Mutating a minibinder against a putative pre-16S rRNA nuclease

The target is a putative pre-16S rRNA nuclease from Actinomycetota.

Target sequence: MDAQERSERPDPATDPGRGRRLGIDVGSVRIGVASSDPDGILATPVETVPRAKKVPRGTVSPDIARIAEIVREYEAVEVIVGLPRTLRGEKGSAATAAIAFAERLRREIPDVAIRLSDERLTTVSAARALRDSGVRARGQRQVIDQAAAVSILQGWLDERSAVMRSVGEAESATSSGDDA

Starting binder sequence: SEEIVRKKIDYIIEVARERIRKIEEPGEVVPLPAIVRLRTPPERFEEEGRRFVRRLERRLRELQREFPDFEIELLPIFEPEVRVIIIVTRRRR

Predicted structure:
Amino acid sequence: MDAQERSERPDPATDPGRGRRLGIDVGSVRIGVASSDPDGILATPVETVPRAKKVPRGTVSPDIARIAEIVREYEAVEVIVGLPRTLRGEKGSAATAAIAFAERLRREIPDVAIRLSDERLTTVSAARALRDSGVRARGQRQVIDQAAAVSILQGWLDERSAVMRSVGEAESATSSGDDA
Amino acid sequence: SEEIVRKKIDYIIEVARERIRKIEEPGEVVPLPAIVRLRTPPERFEEEGRRFVRRLERRLRELQREFPDFEIELLPIFEPEVRVIIIVTRRRR
Repeated sequence: MDAQERSERPDPATDPGRGRRLGIDVGSVRIGVASSDPDGILATPVETVPRAKKVPRGTVSPDIARIAEIVREYEAVEVIVGLPRTLRGEKGSAATAAIAFAERLRREIPDVAIRLSDERLTTVSAARALRDSGVRARGQRQVIDQAAAVSILQGWLDERSAVMRSVGEAESATSSGDDA
Repeated sequence: SEEIVRKKIDYIIEVARERIRKIEEPGEVVPLPAIVRLRTPPERFEEEGRRFVRRLERRLRELQREFPDFEIELLPIFEPEVRVIIIVTRRRR
């Protein structure tokens, strides 16, 4: 019971080890995808995947199929799905859609850990910087979606790094014999 | 640390190179946002961020020479954390 609530943050006990992570921002029309380096240091954008609208029963929706393909192409060891909340912290229709998407993805790639990461701070300045640069062209919408995925994934990576360094420091202290 | 900074820069360049190879249409613009969080005291945050940006800029000039059909720009943002947006544009013929 209680272990499932802790599985939505980096946890040394369930960490899959070294390898690329994917970050996913599930929007109503489009899905932003980001990936990391194998050391889990930096998130960068990958692509924008259209949401499937209506899919015949018994088929894998094209959006799930494309995400699964990206997971295998990047050999991702973990997928982080953003869990959006309102400013009051409530789950809305976006959160419901993200949870449903994660569940469908789990069925398609059962060997890869799928995490729901609570998305409470996310002020993405990418759109403002693009306007300031004079960039107006096609791709601005994709950049916004991908920037959200980058933010989700980078937050996970930064927390993971802090947790894993904390474990390493505790192990060094015990091996040095200075602690009682 | 210096190794982590180097790895971040190396990865940004790797991603930019791969995206350049996938750009097919003249005039296509591909922004590549990244969030760079530096472990520095607050009083040195801006200085270290600008140092990171200068190092990244040198590597991007090398990449620019490798792909003369492309324009590569760097947009640094320093608040609330260091972010960079690399903008790659395929030139029109």

All structures and outcomes here are computed predictions, and none has been confirmed by experiment.

1. Can the binder mutations Lys8→Leu/Glu28→Tyr be regarded as beneficial for engaging the target? No, they are predicted to be highly detrimental. Lys8, in the binder's first helix, rests against target Ile41, while Glu28, in its first strand, has no stable partner. The variant cannot be placed reliably, so contacts do not explain the loss. The starting sequence remains the working design.

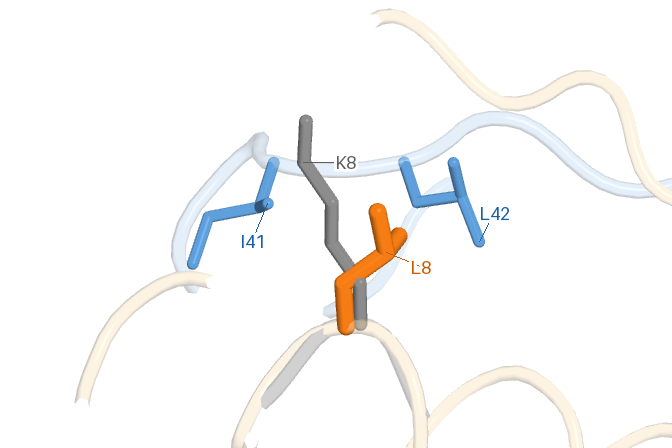
Lys8→Leu is overlaid on the earlier pose near target Ile41 and Leu42, with the old side chain gray, the new one orange and target residues blue. In every panel, a dashed line is a polar contact in that particular model; the description keeps to bonds found in a majority of the models.

2. Is Arg37→His/Ile87→Leu likely to improve, impair or maintain binding? It likely impairs binding, and is dropped. Loop residue Arg37 forms a salt bridge with target Asp158, and Ile87, in the third strand, meets target Val135. A shorter, mostly neutral histidine could forfeit that bridge, but the variant's placement is uncertain and either mutation may be responsible.

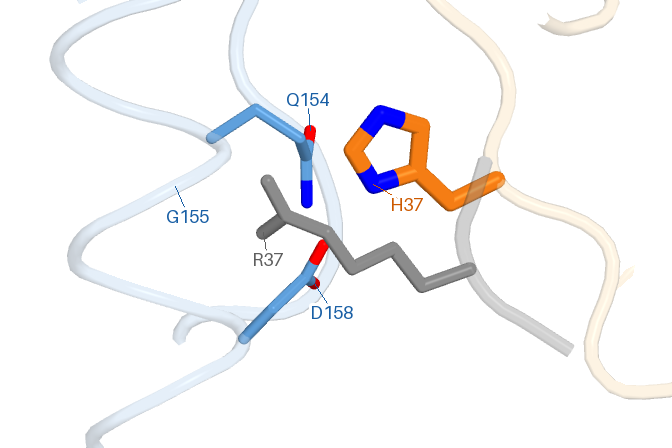
Arg37→His is shown beside target Gln154, Gly155 and Asp158.

3. Should the Glu28→Phe/Arg39→Asn variant bind less or more avidly than the working design? Far less avidly, by prediction, so it is discarded. Glu28 has no lasting target contact, and loop residue Arg39 lies near the like charge of target Arg165. Removing that repulsion might seem helpful, yet no dependable binding arrangement emerges, and the loss goes unexplained.

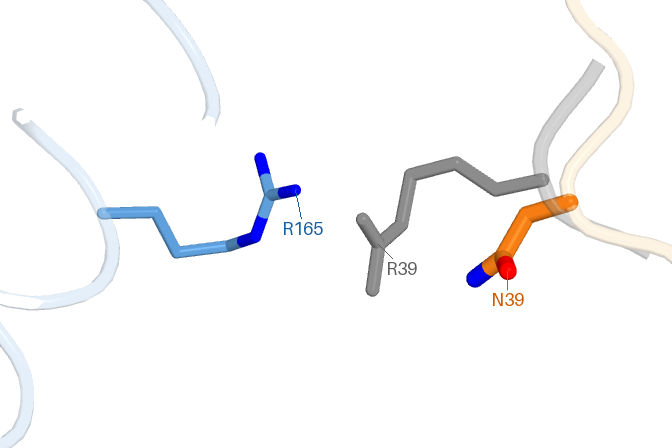
Arg39→Asn is shown near target Arg165.

4. Does Lys8→Ile/Pro31→Val cost anything in binding? No, it gains predicted binding and becomes the working design. Ile8 keeps the contact with target Ile41 and adds Leu42, while Val31, in the first strand, meets target Leu130 and Val143 as proline did. Binder Arg19 also gains a hydrogen bond to the backbone of target Pro45. Fuller coverage of the nonpolar target loop is a plausible cause, though neither mutation is tested alone.

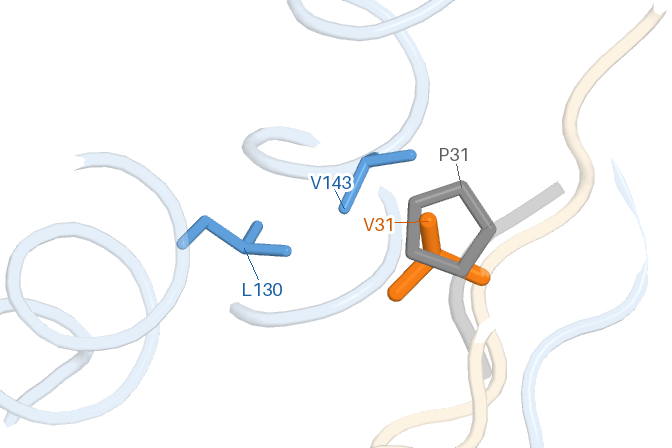
Pro31→Val is shown with target Leu130 and Val143.

5. Would swapping the working design for the Leu32→Phe/Arg83→Trp variant improve it? No, the change is predicted to be lateral and is not adopted. Phe32 lies against target Pro45, as leucine did. In the third strand, Arg83 only grazes target Thr122 and Ser125, whereas Trp83 settles against Ala126. Binder Ile35 also reaches target Val150, but the added contact brings no clear benefit.

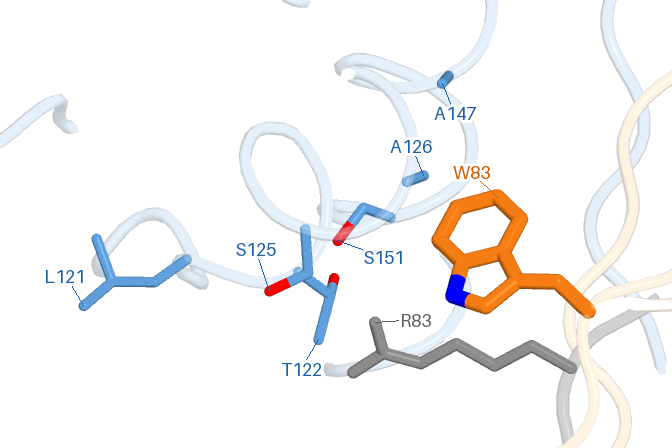
Arg83→Trp is shown among target residues including Thr122, Ser125 and Ala126.

6. Does binding rise after Ile8→Glu/Leu32→Ile? No, predicted binding falls sharply, and the working design stands. Ile8 covers target Ile41 and Leu42, and Leu32 meets target Pro45. A carboxylate would plausibly suit that nonpolar patch poorly, especially with target Asp39 nearby. However, the variant has no trustworthy placement, and Ile32 may share the blame.

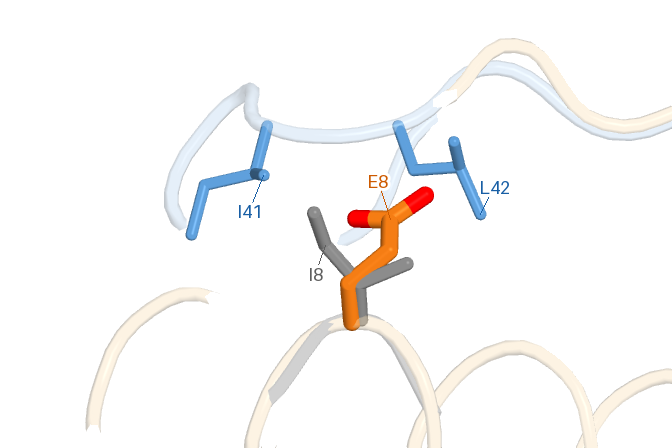
Ile8→Glu is overlaid on the earlier pose beside target Ile41 and Leu42.

7. Can Tyr11→Trp/Ile87→Tyr be considered beneficial? No, it is computed to be strongly detrimental and is rejected. Tyr11, in the first helix, hydrogen bonds to target Arg20 and the backbone of Ser36 and Asp37 while nestling against Leu42 and Thr44. Tryptophan is bulkier and lacks the hydroxyl, so it may disrupt this network. Binder Ile87, beside target Val135, also grows, and the modelled complex is too uncertain to separate the effects.

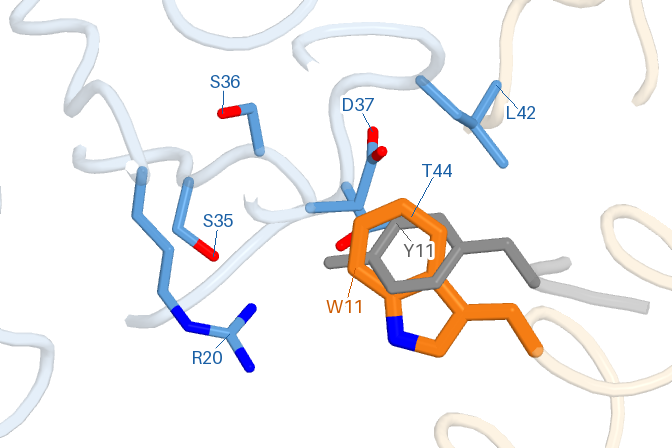
Tyr11→Trp is shown with target Arg20, Ser36, Asp37, Leu42 and Thr44.

8. Would you estimate that Ile4→Met/Lys7→Thr/Ile8→Lys improves, impairs or maintains binding? It is expected to impair binding, and is not kept. Binder position 4 only brushes target Ile41 either way. Thr7 loses lysine's salt bridge to target Asp39 and most of its contact with Ile41, while Lys8 gives up target Leu42. Together these probably loosen the first helix's hold, although binder Pro33 picks up target Val150.

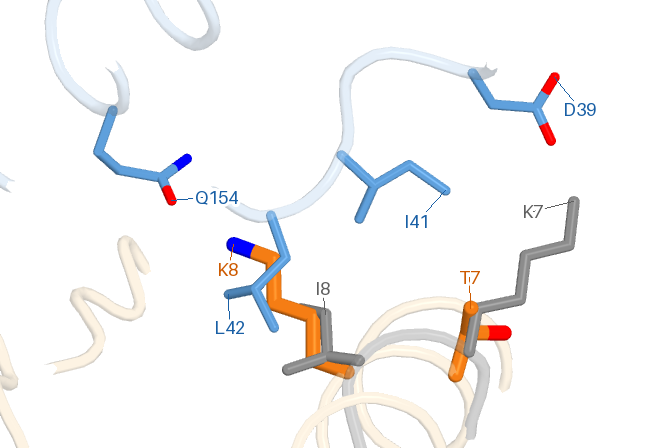
Lys7→Thr/Ile8→Lys is shown with target Asp39, Ile41, Leu42 and Gln154.

9. Does the Val30→Ser/Thr40→Val variant bind less or more avidly than the working design? More avidly, according to the prediction, and both mutations are carried forward. Neither position 30, in the first strand, nor position 40, in a loop, contacts the target consistently before or after. An effect on the binder's own shape is possible, but the contacts offer no explanation.

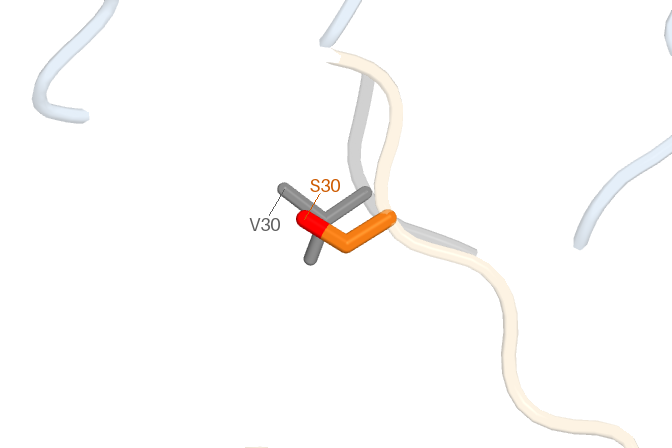
Val30→Ser is shown with no target residue close enough to draw.

10. Does Lys7→Glu/Arg19→Leu cost any binding? Yes, much predicted binding is lost, so both original residues stay. Glu7 would turn the salt bridge with target Asp39 into a repulsion, and Leu19, further along the first helix, cannot offer a side-chain hydrogen bond to the backbone of target Pro45. Both explanations are inferences, since the variant's position on the target is unresolved.

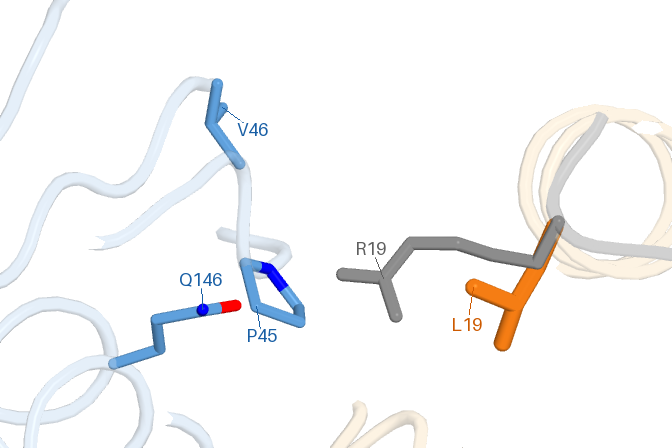
Arg19→Leu is overlaid on the earlier pose near target Pro45, Val46 and Gln146.

11. Would switching to the Pro33→Leu variant improve the binder? Yes, it is a predicted improvement and becomes the working design. Pro33, in the first strand, touches target Pro45 and Ala147. Leucine retains only Ala147, while binder Ile35 gains target Val150 and binder Arg83 loses a hydrogen bond to target Thr123. This lone mutation earns the credit, perhaps because lifting proline's backbone constraint lets the strand settle against the nonpolar face of the target helix.

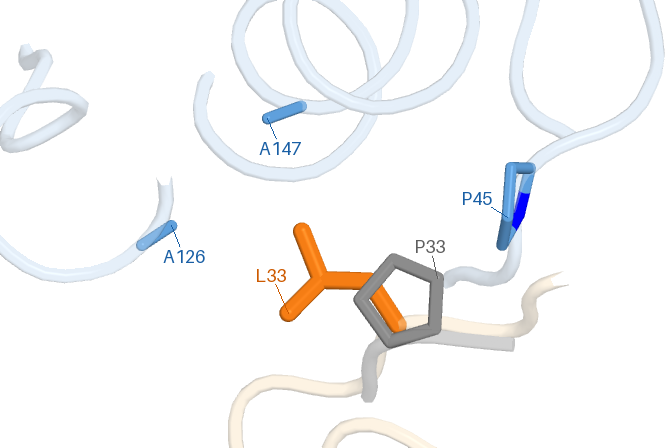
Pro33→Leu is shown with target Pro45, Ala126 and Ala147.

12. Does binding rise after Arg39→Tyr? No, computed binding falls steeply, and Arg39 stays. Tyrosine removes the like charge near target Arg165 and leans on Asp158, but the binder shifts. Its Lys7 and Ile8 stop packing against the target loop at Ile41 and Leu42, while its Tyr11, Val15 and Arg19 find new partners along that stretch. This slippage of the first helix may outweigh any electrostatic relief.

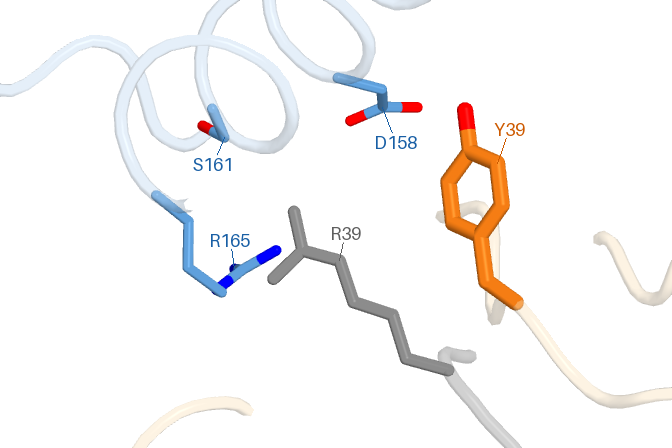
Arg39→Tyr is shown near target Asp158, Ser161 and Arg165.

13. Can Val15→His/Ile77→Ser be regarded as beneficial? No, it is modelled as severely detrimental and is set aside. His15 keeps valine's contact with target Thr44 and adds a hydrogen bond to the Pro45 backbone. Ser77, in the second strand, loses isoleucine's contacts with target Ser125 and Ala129. The binder also moves, breaking the bond from its Tyr11 to target Arg20, so the new hydrogen bond appears to be poor compensation.

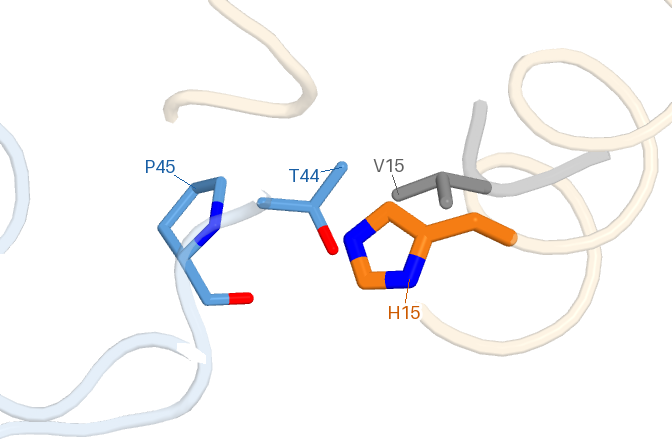
Val15→His is shown beside target Thr44 and Pro45.

14. Is Val15→His/Arg37→His expected to improve, impair or maintain binding? It likely impairs binding greatly, leaving the working design unchanged. His15 still meets target Thr44, while His37 trades the salt bridge with target Asp158 for a hydrogen bond and touches Gln154. The binder shifts, and its Lys7, Ile8 and Tyr11 lose the same contacts as in round 13. That casts suspicion on His15, though His37 also features in the setback of round 2.

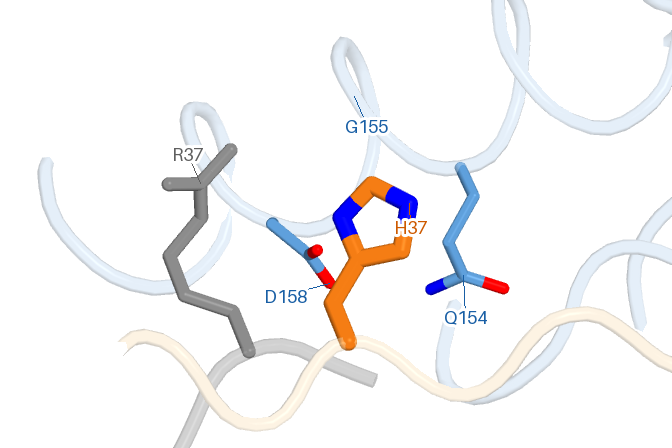
Arg37→His is shown with target Gln154, Gly155 and Asp158.

15. Would the Ile35→His/Val36→Phe variant bind less or more avidly? Much less avidly, the prediction says, and it is dropped. In the first strand, Ile35 sits against target Val150, Ser151 and Gln154, while Val36 skims target Leu42. A polar ring at 35 could spoil the packing, or a large ring at 36 could crowd it, but no credible complex is available to decide.

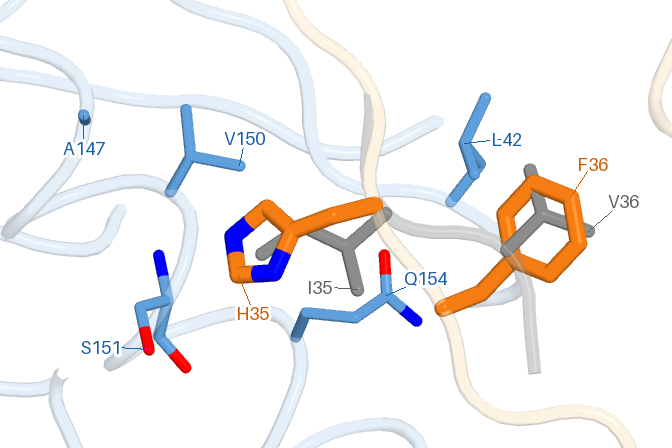
Ile35→His/Val36→Phe is overlaid on the earlier pose near target Leu42, Val150, Ser151 and Gln154.

16. Is there a cost in binding to Ile77→Leu/Arg83→Gln? No, predicted binding improves, and both mutations join the working design. Leu77 preserves the contacts with target Ser125 and Ala129 that serine loses in round 13. Gln83 lightly brushes target Thr123 through Ala126, where arginine grazed Thr122 and Ser125. A shorter, neutral side chain may fit there more easily, but such small contact changes leave the cause unclear.

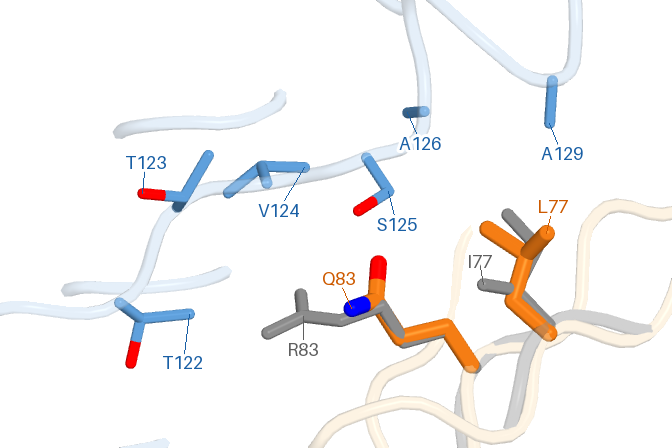
Ile77→Leu/Arg83→Gln is shown with target Thr122 through Ala126 and Ala129.

17. Would trading the working design for the Val31→Ser/Glu57→Lys/Arg90→Ile variant be an improvement? Yes, a predicted one, and it is adopted. Ser31 only skims target Gln140 and Val143, where valine pressed against Val143. Positions 57, in the second helix, and 90, in the third strand, have no regular target partner either way. Binder Ile35 exchanges target Gln154 for Val124 and Ala126, and binder Arg37 leaves target Asp158 to hydrogen bond with Thr123. This rearrangement may underlie the gain, which cannot be assigned to one mutation.

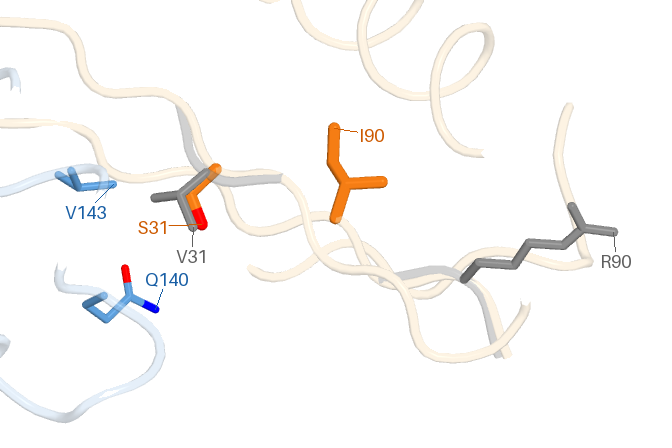
Val31→Ser/Arg90→Ile is shown with target Gln140 and Val143, the old binder overlaid on the new pose.

18. Does binding rise after Lys7→Arg/Ser31→Ala/Gln83→Thr? No, it is predicted to fall, and the variant is not kept. Arg7 preserves the salt bridge with target Asp39, and Ala31 scarcely reaches target Val143. Thr83 touches target Val124 but lacks the hydrogen bond that Gln83 now makes to the Ser125 backbone. Binder Arg19 also loses its bond to target Pro45, and these losses may outweigh binder Leu32's new contacts with target Ala147 and Val150.

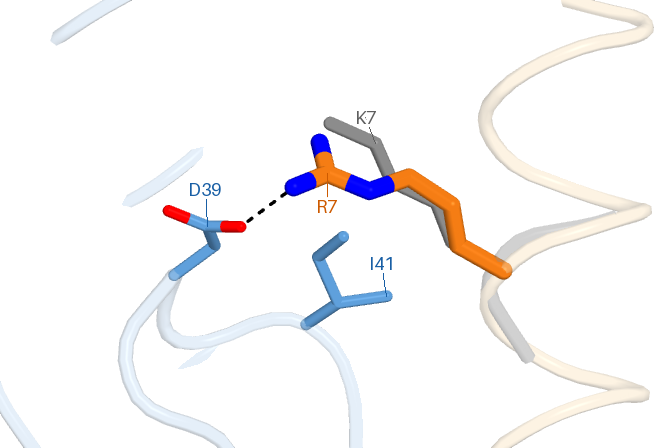
Lys7→Arg is shown beside target Asp39 and Ile41.

The best design overall comes from round 17 and is predicted to bind far better than the start, with a confidently modelled interface. It carries Lys8→Ile/Val30→Ser/Pro31→Ser/Pro33→Leu/Thr40→Val/Glu57→Lys/Ile77→Leu/Arg83→Gln/Arg90→Ile.

Final binder sequence: SEEIVRKIIDYIIEVARERIRKIEEPGEVSSLLAIVRLRVPPERFEEEGRRFVRRLKRRLRELQREFPDFEIELLPLFEPEVQVIIIVTIRRR

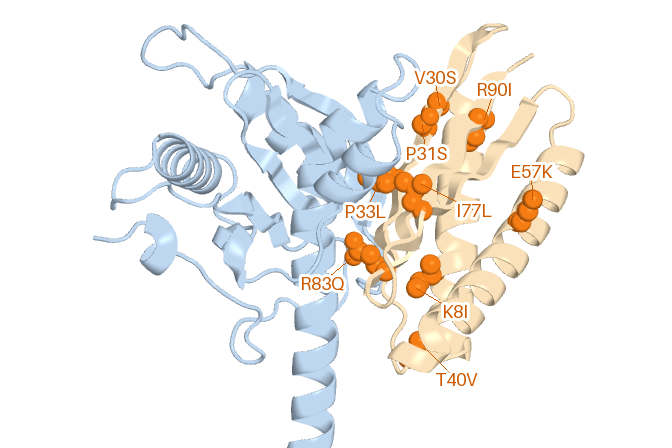
The whole final complex shows the target in pale blue and the binder in pale orange, with side chains that differ from the start as orange spheres.

The predictions favor a first helix that grips the target between Ser36 and Pro45. On the binder, this means a positive charge at 7 for target Asp39, aliphatic residues at 8, 12 and 15 for target Ile41, Leu42 and Thr44, tyrosine at 11 for target Arg20 and Ser36, and arginine at 19 for the target backbone at Pro45.

They also favor a nonpolar sheet face, with binder Leu33 and Ile35 covering the target helix around Ala147 and Val150, and binder Leu77, Ile85 and Ile87 meeting target Ser133, Ala126 and Leu130. Around it, polar binder residues Arg37, Gln83 and Thr89 hydrogen bond to target Thr123, Ser125 and Gln140. Of the retained mutations, only Leu33 is shown to help on its own.

The predictions disfavor acidic residues at binder positions 7 and 8, tryptophan at 11, aromatics at 28 and histidine at 15, 35 or 37, although each is tested only alongside another mutation. They also favor keeping binder Arg39 despite the neighboring like charge, and avoiding changes that win a local contact while displacing the first helix.